Q: The target is lipoate--protein ligase, with this sequence: MYYGEFKAPKGVIKVSLALTGGVISEIHLSGDFFMYPEEALDDLEQLLVGAKAERAELSKLIEHFYEQRQIQAPMLTPDCFVEAIMRAVRR

The starting design is an 88-residue minibinder: SNYASESELERVAREAREEVKGWEYAPALMLHWSTQDEADAVEEKLEKDPGDIGLLMELDLLEAKMEALRPSVMEYMRIRQENGEVNQ

Co-folded model of the target and the binder:
Amino acid sequence: MYYGEFKAPKGVIKVSLALTGGVISEIHLSGDFFMYPEEALDDLEQLLVGAKAERAELSKLIEHFYEQRQIQAPMLTPDCFVEAIMRAVRR
Amino acid sequence: SNYASESELERVAREAREEVKGWEYAPALMLHWSTQDEADAVEEKLEKDPGDIGLLMELDLLEAKMEALRPSVMEYMRIRQENGEVNQ
Repeated sequence: MYYGEFKAPKGVIKVSLALTGGVISEIHLSGDFFMYPEEALDDLEQLLVGAKAERAELSKLIEHFYEQRQIQAPMLTPDCFVEAIMRAVRR
Repeated sequence: SNYASESELERVAREAREEVKGWEYAPALMLHWSTQDEADAVEEKLEKDPGDIGLLMELDLLEAKMEALRPSVMEYMRIRQENGEVNQ
């Protein structure tokens, strides 16, 4: 399991993940932040399973997710999640 | 929480909920964020003095305050979405 953290301006994202061949096989997202709707964080976890652990792919997936699901996450952008995930992968 | 008593945690939670009751704007989010800034400052002090019980108790209380505010913040965000204020 890999672990990473990213301190956003108004919160902290914590990531635990497993890789199989450079692809995310398991991921848990937690931390101190707000995200609405309530199920969005679980949905984001499910979306990320099967994604390549690469910045370009993660950015595309999470940006699309934010738009498609009309995510409210004050001061927490898709790039915050990308950075937290990439920090976990580098450890 | 490991350092503040349950009665102290309950008091802080109650006072936080009362403080934001009746506010017209995103006051629970703003109060949560200002409390988070206070907690960050305490954590910085703890980096230099990790065993300071006073700082650890203060951090427990600040965290309890933030947890008490979470339902109000989520309710505010729900209302914003119902009113069409999201993604406008």

A: All structures and binding outcomes here are computed predictions, not laboratory measurements.

Q: The first mutant changes the binder's Gln36 to Glu and Val86 to Thr. Gln36 hydrogen-bonds to target Asp32, and Val86 rests against target Gln72. What happens?

A: Predicted affinity falls sharply, and no reliable binding pose emerges. Glu36 may repel the target's aspartate, though the two substitutions are not separated. The starting design remains the baseline, the best so far.

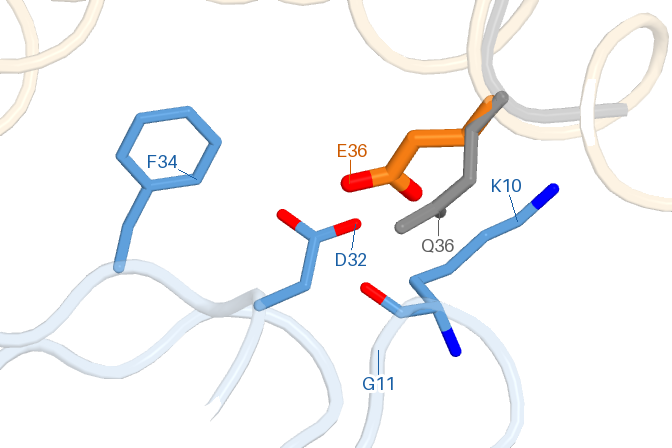
Gln36 to Glu, overlaid on the earlier pose, with the old side chain gray, the new one orange, and target Lys10, Asp32 and Phe34 blue. Dashes in these pictures mark polar contacts in a single prediction; the description keeps to bonds found in a majority of the models.

Q: What about Asp40 to Glu with Arg70 to Glu? Asp40 forms a salt bridge with target Lys7, while Arg70 hydrogen-bonds to the target's Phe33 backbone and lies against its Phe34.

A: This scores far below the baseline and cannot be placed with confidence. Reversing the charge near target Asp32 seems a likelier cause than lengthening an acidic side chain.

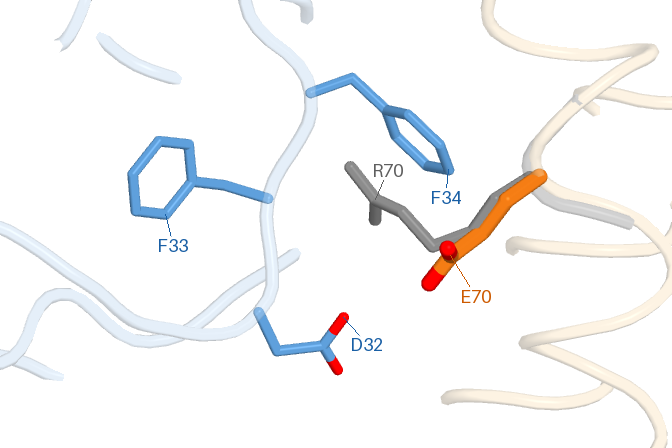
Arg70 to Glu, overlaid on the earlier pose beside target Asp32, Phe33 and Phe34.

Q: Next come Arg17 to Glu and His32 to Tyr. Arg17, in helix 1, has no stable target contact; His32, in helix 2, touches target Phe34.

A: Predicted affinity rises, and both substitutions enter the baseline. Binder Tyr32 keeps the Phe34 contact and hydrogen-bonds to target Asp32, which also gains a salt bridge with binder Arg70. Glu17 makes no lasting contact, so the tyrosine is the more plausible contributor, though this is not isolated.

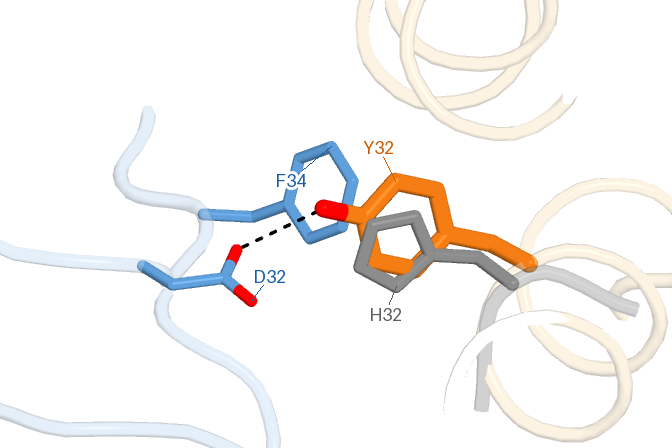
His32 to Tyr beside target Asp32 and Phe34.

Q: Suppose that tyrosine loses the hydroxyl that bonds to target Asp32, through Tyr32 to Phe, alongside Ala16 to Tyr away from the interface?

A: The mutant scores about level with the baseline and is not kept. Phe32 still meets target Phe34, and Tyr16 stays out of contact. The hydroxyl's bond disappears, as does binder Arg70's bond to the target backbone, suggesting that the aromatic ring matters more than these hydrogen bonds.

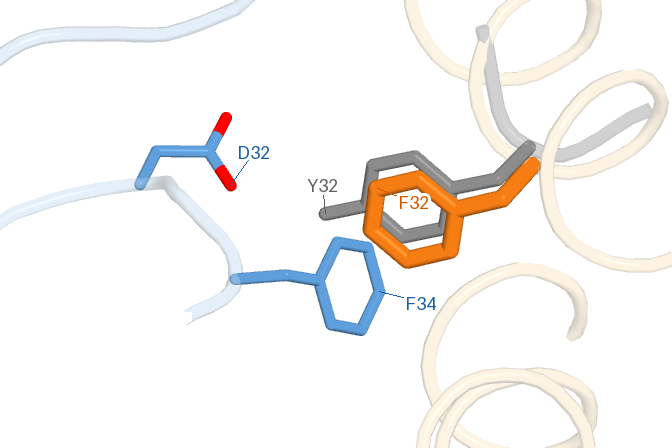
Tyr32 to Phe with target Asp32 and Phe34.

Q: And Tyr32 to Lys, replacing that same partner of target Asp32 and Phe34, with Gln88 to Arg at the binder's unengaged end?

A: Predicted affinity drops steeply, leaving no dependable pose. Lysine could in principle pair with the aspartate, but probably cannot replace the ring's packing.

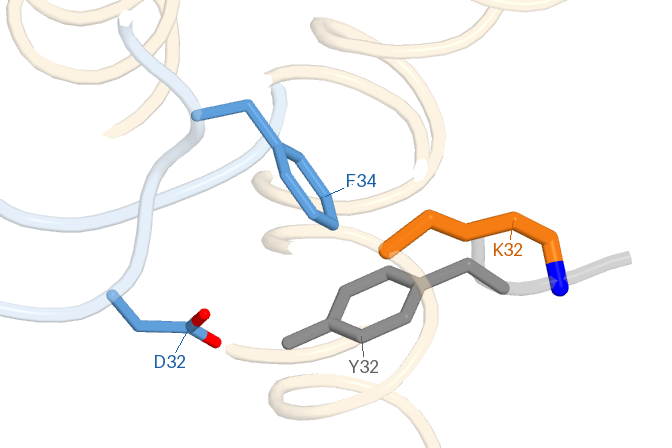
Tyr32 to Lys, superimposed on the earlier pose near target Asp32 and Phe34.

Q: How do two loop substitutions, Ala4 to Val and Val86 to Gln, fare? Only Val86 contacts the target, at Gln72.

A: They score below the baseline. Neither new residue holds a target contact, although binder Gln81 gains a hydrogen bond to Gln72. Losing the valine's packing may contribute.

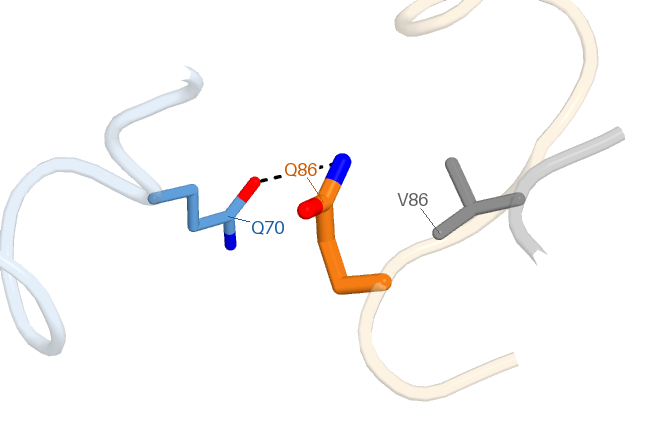
Val86 to Gln near target Gln70, with the old binder overlaid on the new pose.

Q: Now Ala4 to Ser, outside the interface, joins Met77 to Gln in helix 3. Met77 touches target Phe34, Tyr36, Gln72 and Pro74, with a backbone hydrogen bond to Gln72.

A: There is a large fall in predicted affinity, and the binder's placement becomes uncertain. Glutamine is similar in length to methionine, but its polar amide probably suits this largely nonpolar patch poorly.

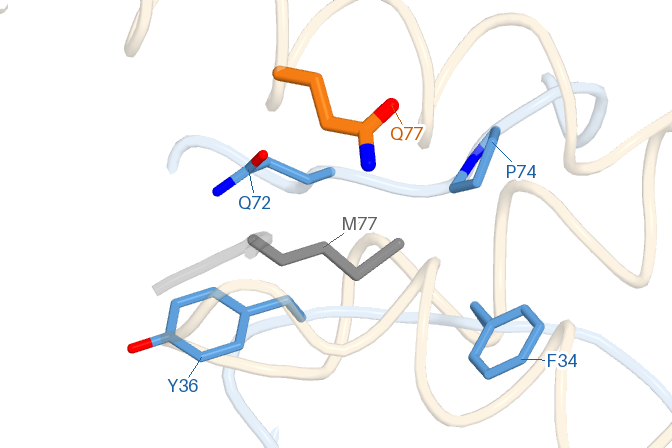
Met77 to Gln, overlaid on the earlier pose among target Phe34, Tyr36, Gln72 and Pro74.

Q: What of Tyr3 to Gln with Gln81 to Leu? Tyr3 has no steady target partner; Gln81 leans on target Tyr36 and hydrogen-bonds to the target's Gln70 backbone.

A: The pair scores far below the baseline. Leu81 packs against target Tyr36 and Gln72, but the pose shifts and binder Val86 loses its contact. Gln3 remains unengaged. Leucine's side chain cannot hydrogen-bond, so a polar anchor may have been lost.

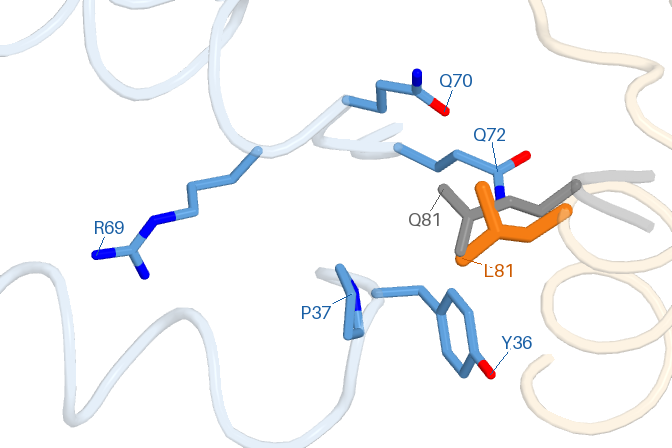
Gln81 to Leu near target Tyr36, Gln70 and Gln72.

Q: Helix 3 also takes Met66 to Lys and Tyr76 to Gln. Met66 only grazes target Asp32, and Tyr76 makes no regular contact. What is the result?

A: Predicted affinity rises greatly, making this the new baseline. Lys66 forms a salt bridge with target Asp32, while Gln76 stays off the target. Binder Met74 gains contact with target Phe34 and binder Gln81 bonds to target Gln72, although binder Gln36 loses its bond to Asp32. A second positive charge beside the aspartate plausibly explains the gain, but Gln76 could contribute indirectly.

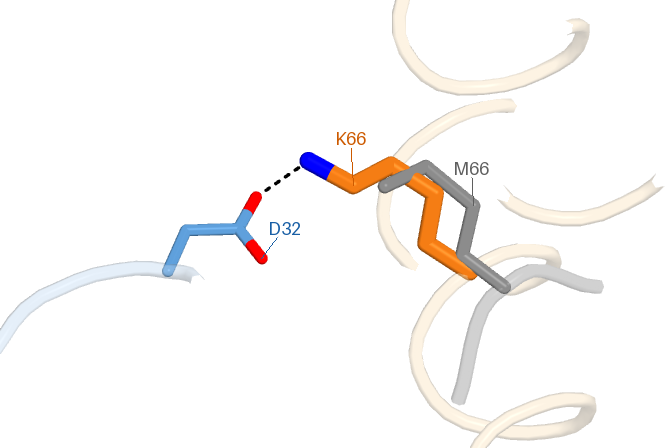
Met66 to Lys beside target Asp32.

Q: From there, what do Ala16 to Ile and Val86 to Ala do? Neither old residue steadily touches the target in this baseline.

A: Predicted affinity is essentially unchanged, so the baseline stays. Ile16 makes no contact, and Ala86 settles against target Gln72, apparently too small a contact to matter.

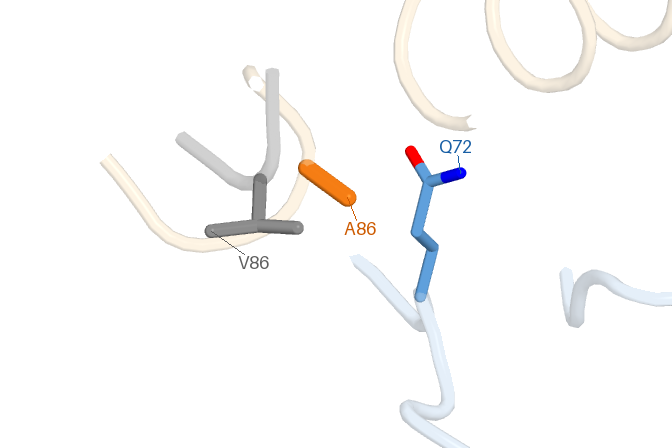
Val86 to Ala beside target Gln72.

Q: And if Val86 to Ala comes with Thr35 to Ile, at another noncontacting position, in helix 2?

A: Again the mutant scores about the same and is not carried forward. Ala86 meets target Gln72, while Ile35 finds no partner. These peripheral positions seem tolerant of such changes.

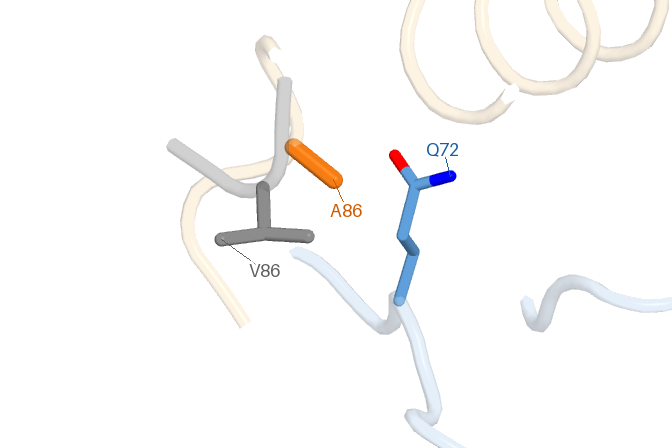
Val86 to Ala in this mutant, with target Gln72.

Q: Next are Tyr32 to Arg and Gln36 to Asn. Tyr32 engages target Asp32 and Phe34, and Gln36 now hydrogen-bonds to the backbone of target Lys10.

A: Predicted affinity falls a long way, with no trustworthy pose. As with lysine, a positive charge may be a poor exchange for the ring, and the shorter asparagine might also fail to reach the backbone.

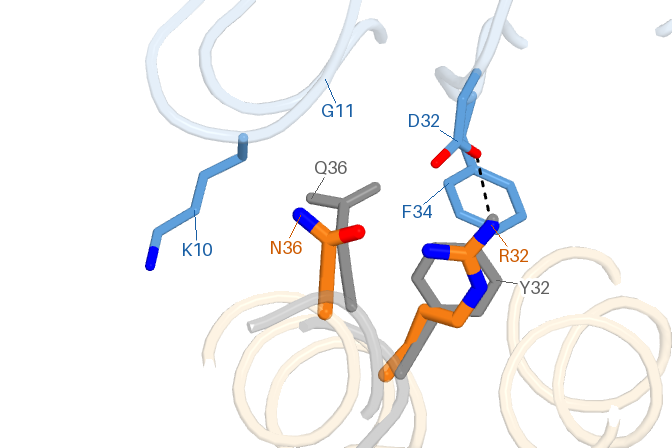
Tyr32 to Arg and Gln36 to Asn near target Lys10, Gly11, Asp32 and Phe34.

Q: What about Val73 to Leu and Gln88 to Met? Val73 sits against target Phe34, and in this baseline Gln88 touches target Gln72.

A: That scores far below the baseline. Leu73 still meets Phe34, but Met88 has no stable contact. Binder Arg70 loses its salt bridge to target Asp32, and binder Gln81 its bond to target Gln72. The larger leucine may disturb a close fit, though the lost terminal contact could also count.

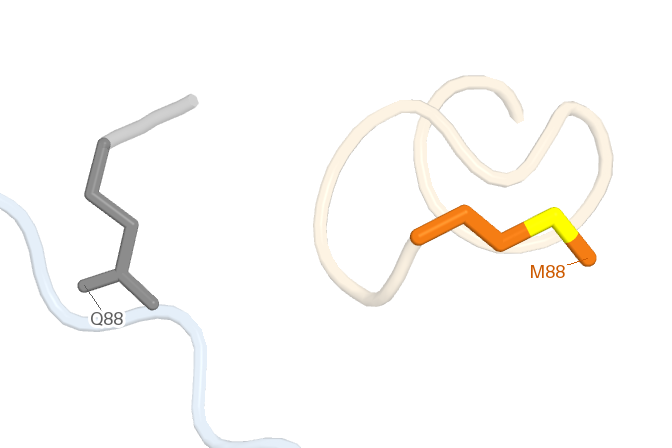
Gln88 to Met, with the old binder overlaid on the new pose and no target residue near enough to show.

Q: Consider Asp40 to Ser with Met74 to Glu. Asp40 no longer has a steady partner, whereas Met74 lies across target Phe34, Tyr36 and Glu38.

A: Predicted affinity falls heavily, and the model settles on no convincing pose. Glu74 would put a negative charge against two aromatic rings and another glutamate, which is the likelier problem.

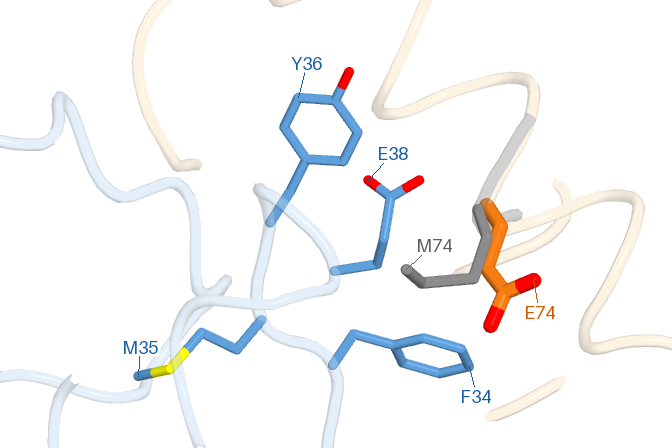
Met74 to Glu near target Phe34, Tyr36 and Glu38.

Q: How does Arg70 to Glu do with Arg78 to Thr? Arg70 contacts target Asp32, Phe33 and Phe34, while Arg78 rests on target Tyr36.

A: It scores far below the baseline, without a reliable placement. A salt bridge probably turns into repulsion; any cost of shortening Arg78 cannot be separated from that.

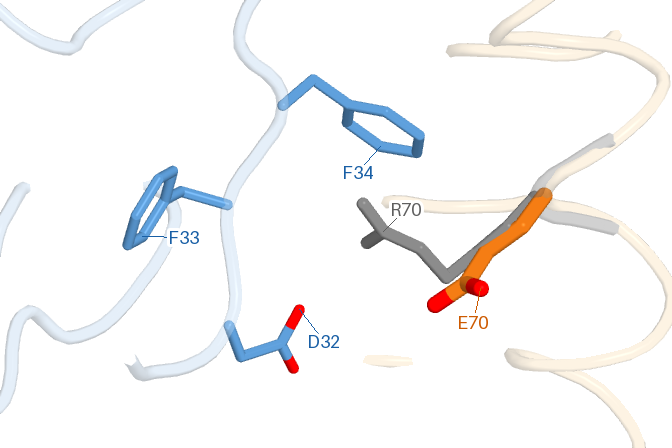
Arg70 to Glu, superimposed on the earlier pose with target Asp32, Phe33 and Phe34.

Q: In helix 2, what follows from Trp33 to Ile and Gln36 to Trp? Trp33 spans target Lys10, Pro74 and Met75, and Gln36 bonds to that lysine's backbone.

A: Predicted affinity is much lower. Ile33 keeps Lys10 and Met75 but misses Pro74, while Trp36 trades the hydrogen bond for packing against target Lys10 and Gly11. Binder Asp37 gains a salt bridge to Lys10, yet the new contacts apparently cannot make up for those lost.

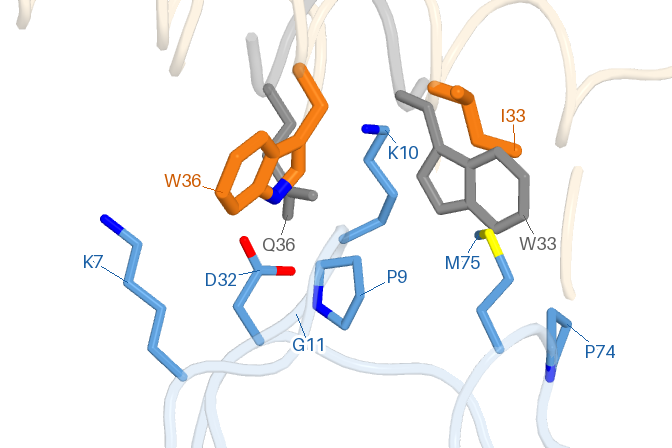
Trp33 to Ile and Gln36 to Trp near target Lys10, Gly11, Pro74 and Met75.

Q: And Tyr25 to Leu with Arg80 to Lys? Tyr25 just brushes target Pro74, and Arg80 hydrogen-bonds to target Gln72.

A: Predicted affinity holds about steady, and the baseline is retained. Both new residues only skim Gln72, while binder Tyr32 adds packing against target Asp32. The arginine's hydrogen bond appears dispensable here.

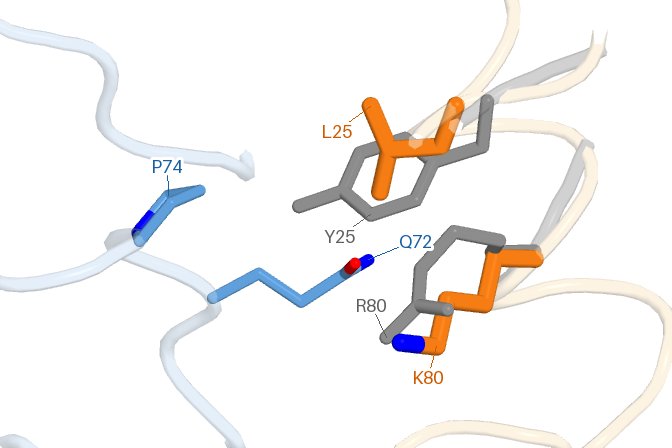
Tyr25 to Leu and Arg80 to Lys with target Gln72 and Pro74.

Q: What happens with Tyr32 to His and Arg70 to Glu? Both old residues contact target Asp32 and Phe34, and Arg70 also bonds to the target's Phe33 backbone.

A: The mutant scores far below the baseline, and its pose is unresolved. Histidine is tolerated in the starting design, whereas every mutant containing Glu70 fares badly, so the charge reversal is the stronger suspect.

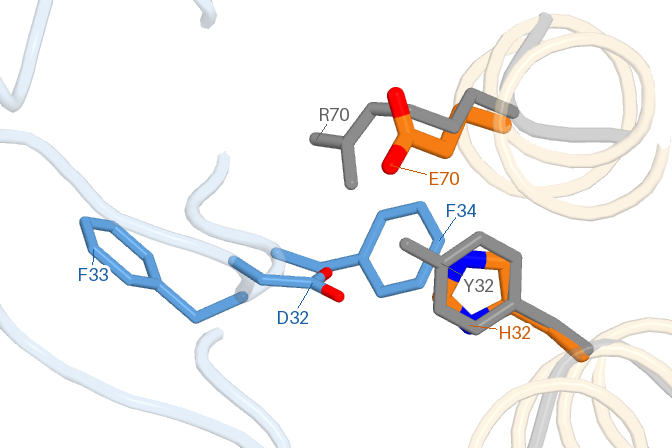
Tyr32 to His and Arg70 to Glu, overlaid on the earlier pose near target Asp32, Phe33 and Phe34.

Q: Which design is best overall?

A: The one carrying Arg17 to Glu, His32 to Tyr, Met66 to Lys and Tyr76 to Gln. It scores far above the start, with a confidently predicted interface.

Its sequence is: SNYASESELERVAREAEEEVKGWEYAPALMLYWSTQDEADAVEEKLEKDPGDIGLLMELDLLEAKKEALRPSVMEQMRIRQENGEVNQ

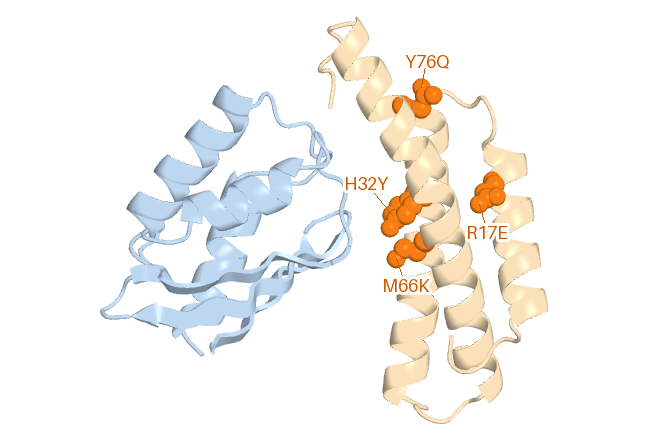
The whole final complex, with the target pale blue, the binder pale orange and side chains that differ from the start as orange spheres.

Q: So what does this target want from a binder?

A: The predictions favor close packing around target Phe34, Tyr36 and Pro74, supplied by binder helices 2 and 3. On the binder, that means tyrosine or phenylalanine at 32, a broad tryptophan at 33, a compact valine at 73 and nonpolar methionines at 74 and 77. Leu29 joins this patch but is never varied.

They also favor positive charge beside target Asp32, from binder Lys66 and Arg70, and hydrogen-bonding glutamines at binder positions 36 and 81. Binder positions 16, 25, 35 and 80 look more forgiving.

Because substitutions come in pairs, these individual preferences are inferences. With that caution, the predictions favor avoiding acids at binder positions 36, 70 and 74, lysine or arginine in place of the ring at 32, extra bulk at 73, and a polar side chain at 77.